# Editing a nanobody against an Acidobacteriota carrier domain-containing protein

Target, a carrier domain-containing protein from Acidobacteriota: MNDAFILAGIRDVARKHVGWEGPIEPDMRLVEDLSLDSIKLLTLAIEVENRFQICLDPERDHELITVRDLVAAISHQISDTQKPEEENSHRDTEDTE

Starting nanobody (VHH): QVQLVESGGGLVQAGGSLRLSCAASGRTFSRSTMGWFRQAPGKEREIVGAILEVFKVTYYADSVRGRVTISRDYAQNTVYLQMNSLKPEDTAVYYCAARGAQDSGGKLVGKERVYWGQGTQVTVSS

Residues are numbered sequentially along each chain, not by an antibody scheme. The site combines a hydrophobic helical face of the target (L41, L42, I46) with a loop bearing L56, P58, L64 and several acidic residues. The binder's CDR2 covers much of the hydrophobic surface, CDR1 reaches target E59, and CDR3 meets target E49, N50 and C55.

All structures and outcomes here are model predictions, unverified by experiment. Each candidate is compared with the baseline, the best design up to that point.

## V54K and G110L

This candidate ranks worse and has no reliable pose. In CDR2, binder V54 packs against target L56, P58 and L64, where a charged lysine is probably a poor fit. Binder G110 in CDR3 has no steady contact, but leucine could restrict the loop, so either edit may be responsible.

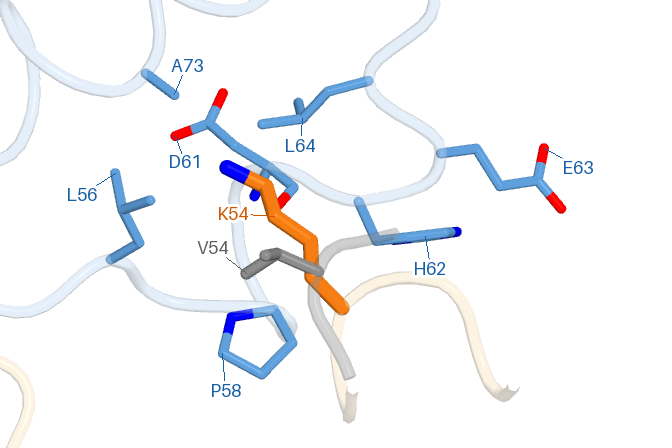
V54K overlaid on the baseline pose near target L56, P58 and L64, with the old side chain gray, the new one orange and target residues blue. Here and below, any dashes link polar atoms that lie close in one sampled model; the text counts only contacts that most of the models share.

## V54Y, K56A and R113Q

The predicted effect is negative, and the model cannot place the binder confidently. Tyrosine adds bulk at V54's hydrophobic contact. The other edits remove positive charges from binder K56, which grazes target H62 and E63, and R113, which rests on target N50.

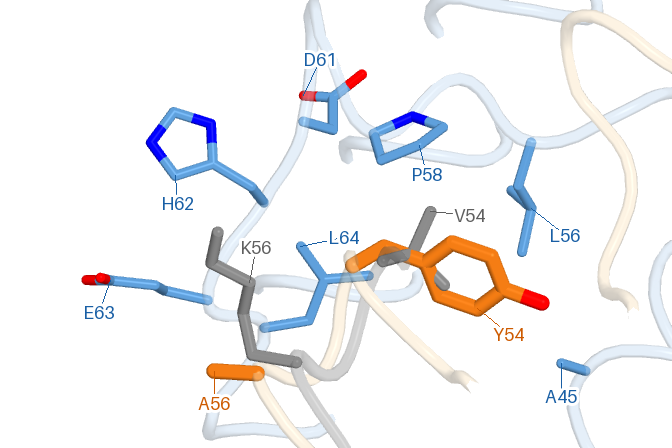
V54Y and K56A near target L56, P58, H62, E63 and L64.

## L108K and R113K

These CDR3 edits score below the baseline, leaving the pose uncertain. Lysine replaces the hydrophobic leucine lying against target C55, and at binder position 113 it keeps the charge but lacks arginine's flat end group beside target N50. Either change could disturb the packing.

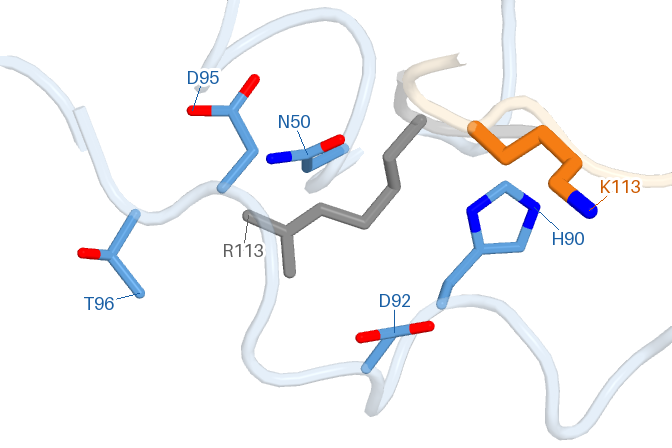
R113K overlaid on the baseline pose near target N50.

## L108K, K111P and R113K

This combination also comes out behind, with no dependable pose. Binder K111 has no steady contact to lose, and proline there does not rescue the two lysine substitutions.

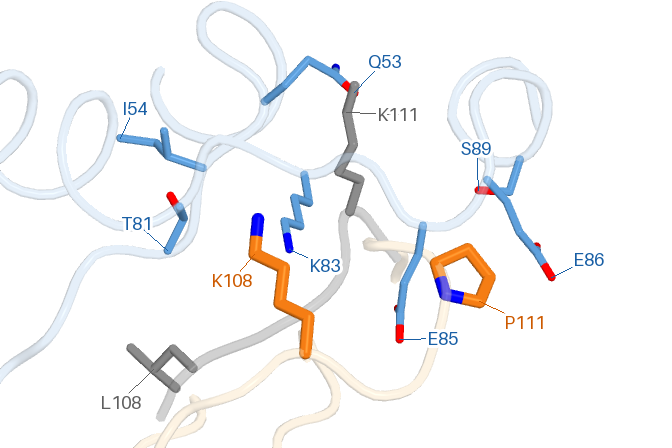
L108K and K111P overlaid on the baseline pose near target Q53, I54 and T81.

## V54I and K107N

The ranking is essentially unchanged, so the baseline stays. Binder I54 keeps valine's contacts, adds target D61 and forms backbone hydrogen bonds with target E63 and L64. N107 loses lysine's faint contact with target T81. Elsewhere, binder V57 gains target S38 while A50 leaves target L42. Position 54 appears to tolerate a slightly larger branched hydrophobe.

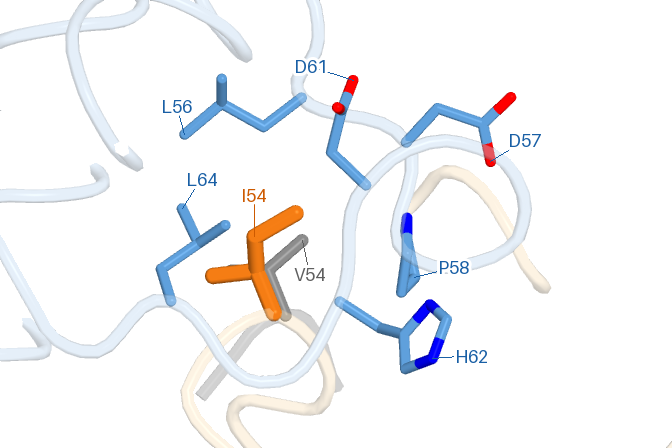
V54I beside target L56, P58, D61 and L64.

## V54Y

Alone, this edit is predicted to impair binding, and no confident pose emerges. Since isoleucine is tolerated, the space among target L56, P58 and L64 probably suits a compact aliphatic group better than a large ring with a hydroxyl.

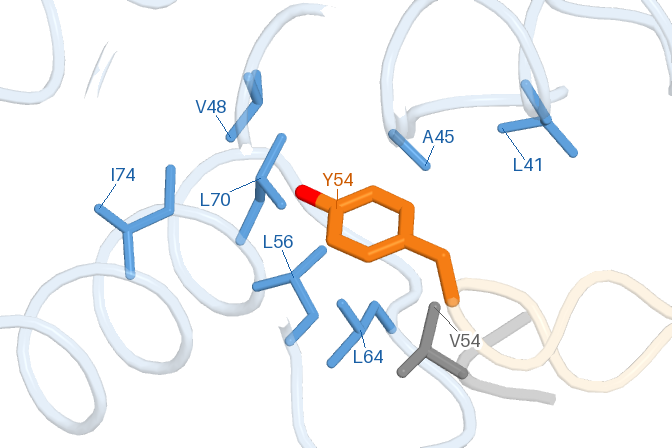
V54Y overlaid on the baseline pose near target L41, L56 and L64.

## R31H, R99I and L108D

The candidate ranks worse, with its placement unresolved. The edits remove the arginines behind two salt bridges, binder R31 to target E59 and binder R99 to target E49, along with R99's hydrogen bond to target N50. Aspartate also replaces the leucine on target C55. A more negative binder plausibly suits this acidic surface poorly, though the individual effects cannot be separated.

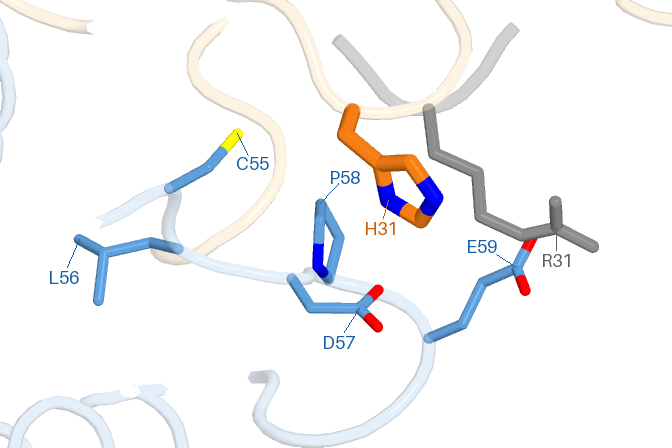
R31H beside target D57, P58 and E59.

## S30R and E112P

This pair scores far above the baseline and replaces it. Neither original residue has a steady contact. Now R30 in CDR1 forms a salt bridge with target E59, and P112 in CDR3 packs against target E49, Q53 and I54. The pose shifts, bringing binder Y59 onto target L42 and adding a backbone hydrogen bond between binder L108 and target Q77.

Both edits make the binder less negative or more positive near target acids, and proline may also stiffen CDR3. Their shares of the gain are unknown.

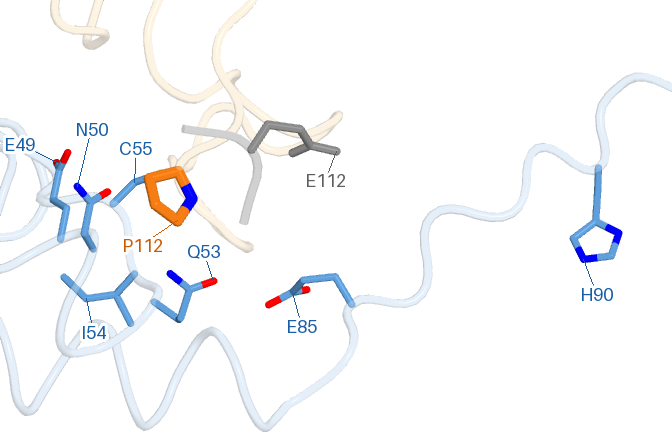
E112P beside target E49, Q53 and I54.

## F55V, G100R and S104N

The predicted effect is strongly negative, with no trustworthy pose. Binder F55 spans target L30, L41, A45 and L64, a patch that valine is probably too small to fill. Arginine may also crowd the loop where binder G100 skims target C55. Binder S104 has no steady contact.

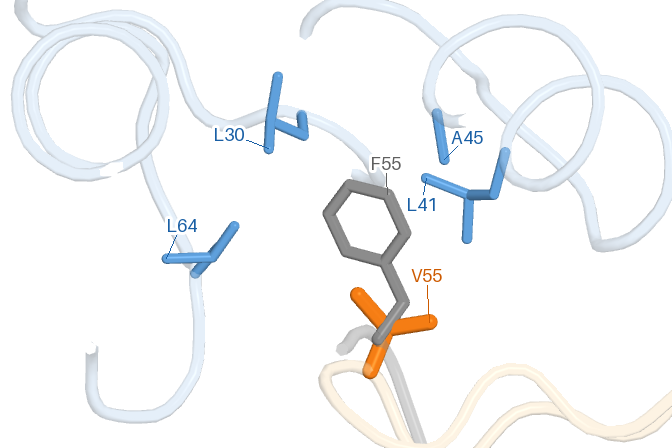
F55V overlaid on the baseline pose near target L30, L41, A45 and L64.

## L52I

This single CDR2 edit ranks far better and becomes the baseline. Leucine touches target L41, L42 and A45, whereas isoleucine keeps only L42. As the pose shifts, binder V54 gains a backbone hydrogen bond with target L64, and K107 reaches target D80. Binder R31, Y59 and P112 lose their packing on target P58, L42 and Q53, respectively.

The local contacts do not explain the gain. Branching nearer the backbone may let CDR2 seat more favorably.

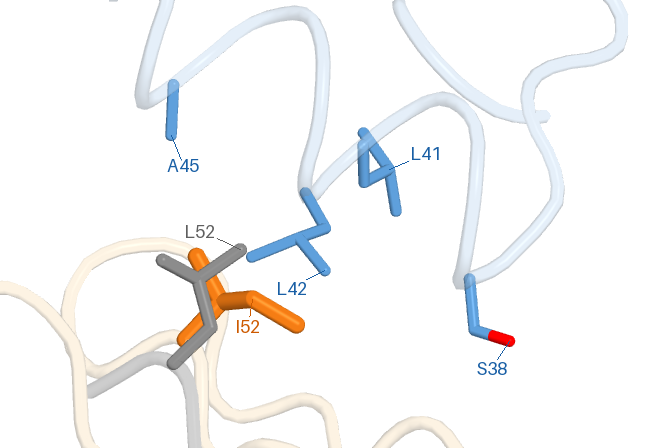
L52I beside target L41, L42 and A45.

## R31P, T33I and K111P

These edits come out ahead in the prediction and are carried forward. In CDR1, T33 only brushes target L42, while I33 packs on both L42 and I46, a natural match for a nonpolar side chain. Binder position 31 still only grazes target P58, and position 111 still packs on target Q53. Isoleucine makes the clearest contact change, but the prolines could contribute by restraining their loops.

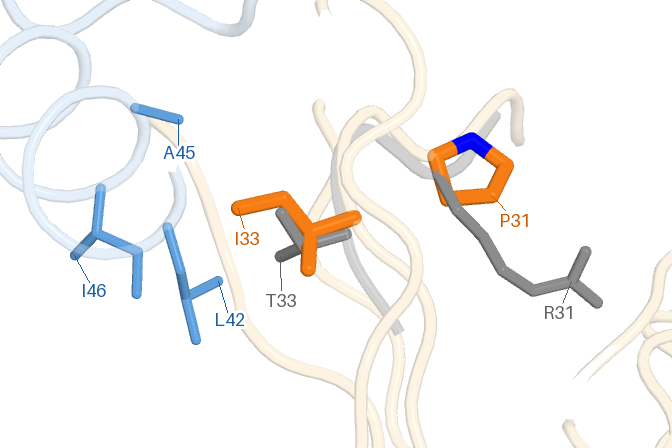
T33I and R31P, with target L42, A45 and I46.

## S32G

The candidate scores level with the baseline and is not kept. Glycine gives up serine's hydrogen bond to target E49 and its packing on target L56, retaining only a light touch on target P58. Binder I33 also loses target I46. These contacts seem individually dispensable.

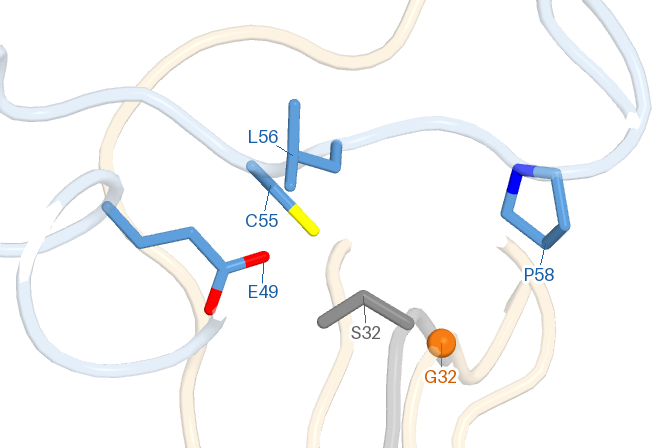
S32G near target E49, L56 and P58.

## K107R, G110P and P111K

The predicted effect is neutral, and the baseline stands. Binder R107 loses lysine's salt bridge with target D80, P110 trades a backbone hydrogen bond to target T81 for packing, and K111 moves from target Q53 to N88. In the shifted pose, binder A101 leaves target C55, and L108 leaves target D57 and Q77. This stretch of CDR3 apparently accepts more than one arrangement.

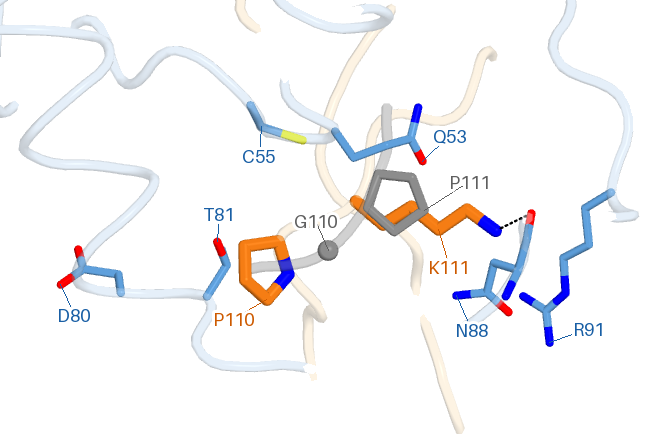
G110P and P111K near target Q53, T81 and N88, with the old binder overlaid on the new pose.

## G110S and P112V

This pair ranks about the same and is set aside. Binder V112 packs on target I54 and C55 instead of E49, Q53 and I54, suggesting that another small nonpolar residue can serve here. S110 loses the hydrogen bond to target T81. The salt bridge from binder K107 to target D80 and the hydrogen bond from binder L108 to target Q77 also disappear.

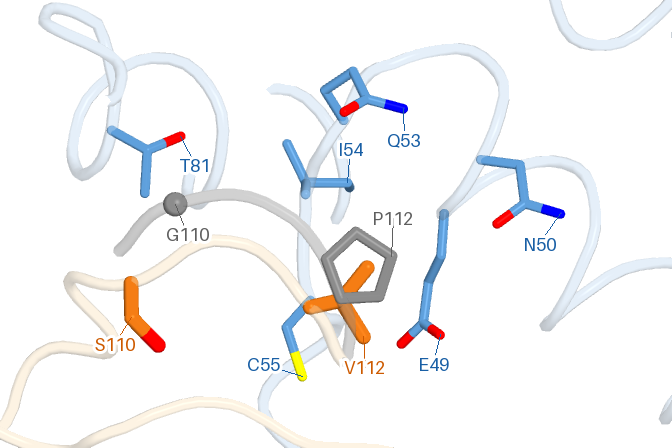
P112V and G110S near target I54, C55 and T81.

## K56R, Y59N and G106N

Together these edits score below the baseline. Binder R56 still packs on target E63, while N59 keeps target S38 and I39 and adds a hydrogen bond to S38. N106 loses glycine's slight contact with target D57. The CDR3 bonds to target D80 and Q77 vanish, but the previous candidate loses them without penalty. The smaller surface of N59 or reduced flexibility at position 106 may matter more.

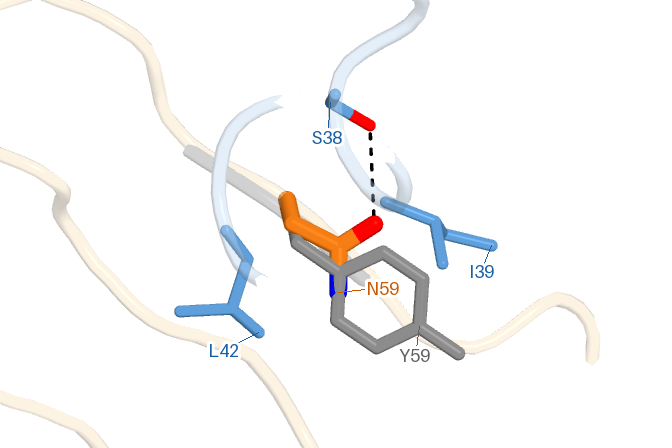
Y59N beside target S38, I39 and L42.

## R30N

The prediction shows no real change, so R30 stays. Asparagine replaces salt bridges to target D57 and E59 with a hydrogen bond to D57 and packing on P58 and E59. Binder V109 takes over packing on target D80 from K107, and L108 leaves target D57. A neutral polar residue therefore seems sufficient at position 30.

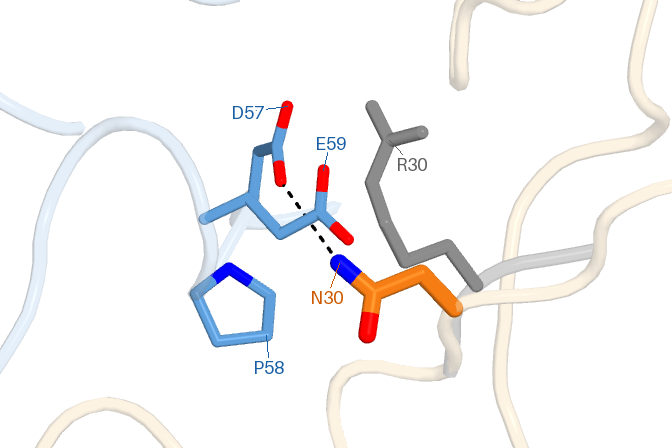
R30N beside target D57, P58 and E59.

## The final design and what the target favors

The best design carries S30R, R31P, T33I, L52I, K111P and E112P. It ranks far above the start and has a confidently predicted interface.

Final nanobody: QVQLVESGGGLVQAGGSLRLSCAASGRTFRPSIMGWFRQAPGKEREIVGAIIEVFKVTYYADSVRGRVTISRDYAQNTVYLQMNSLKPEDTAVYYCAARGAQDSGGKLVGPPRVYWGQGTQVTVSS

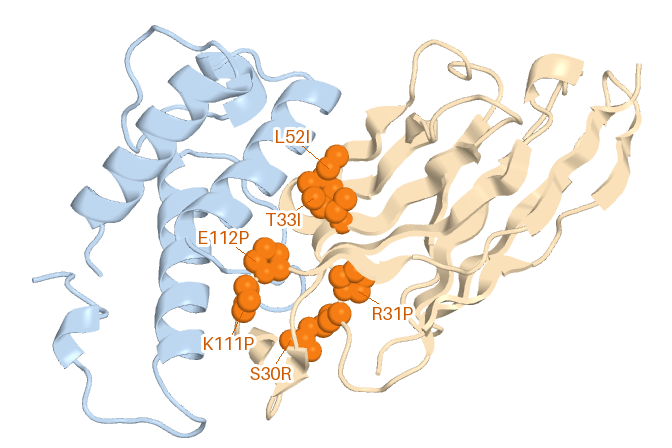
The final complex, with the target pale blue, the binder pale orange and side chains that differ from the start as orange spheres.

The predictions favor a closely fitted hydrophobic center. Binder position 52 prefers isoleucine to leucine against target L42, the clearest single-edit gain. Position 54 suits valine or isoleucine against target L56, P58 and L64. F55 covers target L30, L41, A45 and L64, I33 meets target L42 and I46, and Y59 lies on target S38 and I39, although support for these three comes from combined edits.

Around that center, the predictions favor partners for the target's acids: arginine or asparagine at binder position 30 for target D57 and E59, and the retained R99 for target E49. Position 112 suits proline or valine beside target I54, while the CDR3 contacts with target Q77, D80 and T81 appear negotiable.

The clearest thing to avoid is tyrosine at binder position 54. Lysine there, a charge at position 108, a smaller residue at 55 or 59, and loss of R99 all occur in candidates that rank worse, though none is tested alone.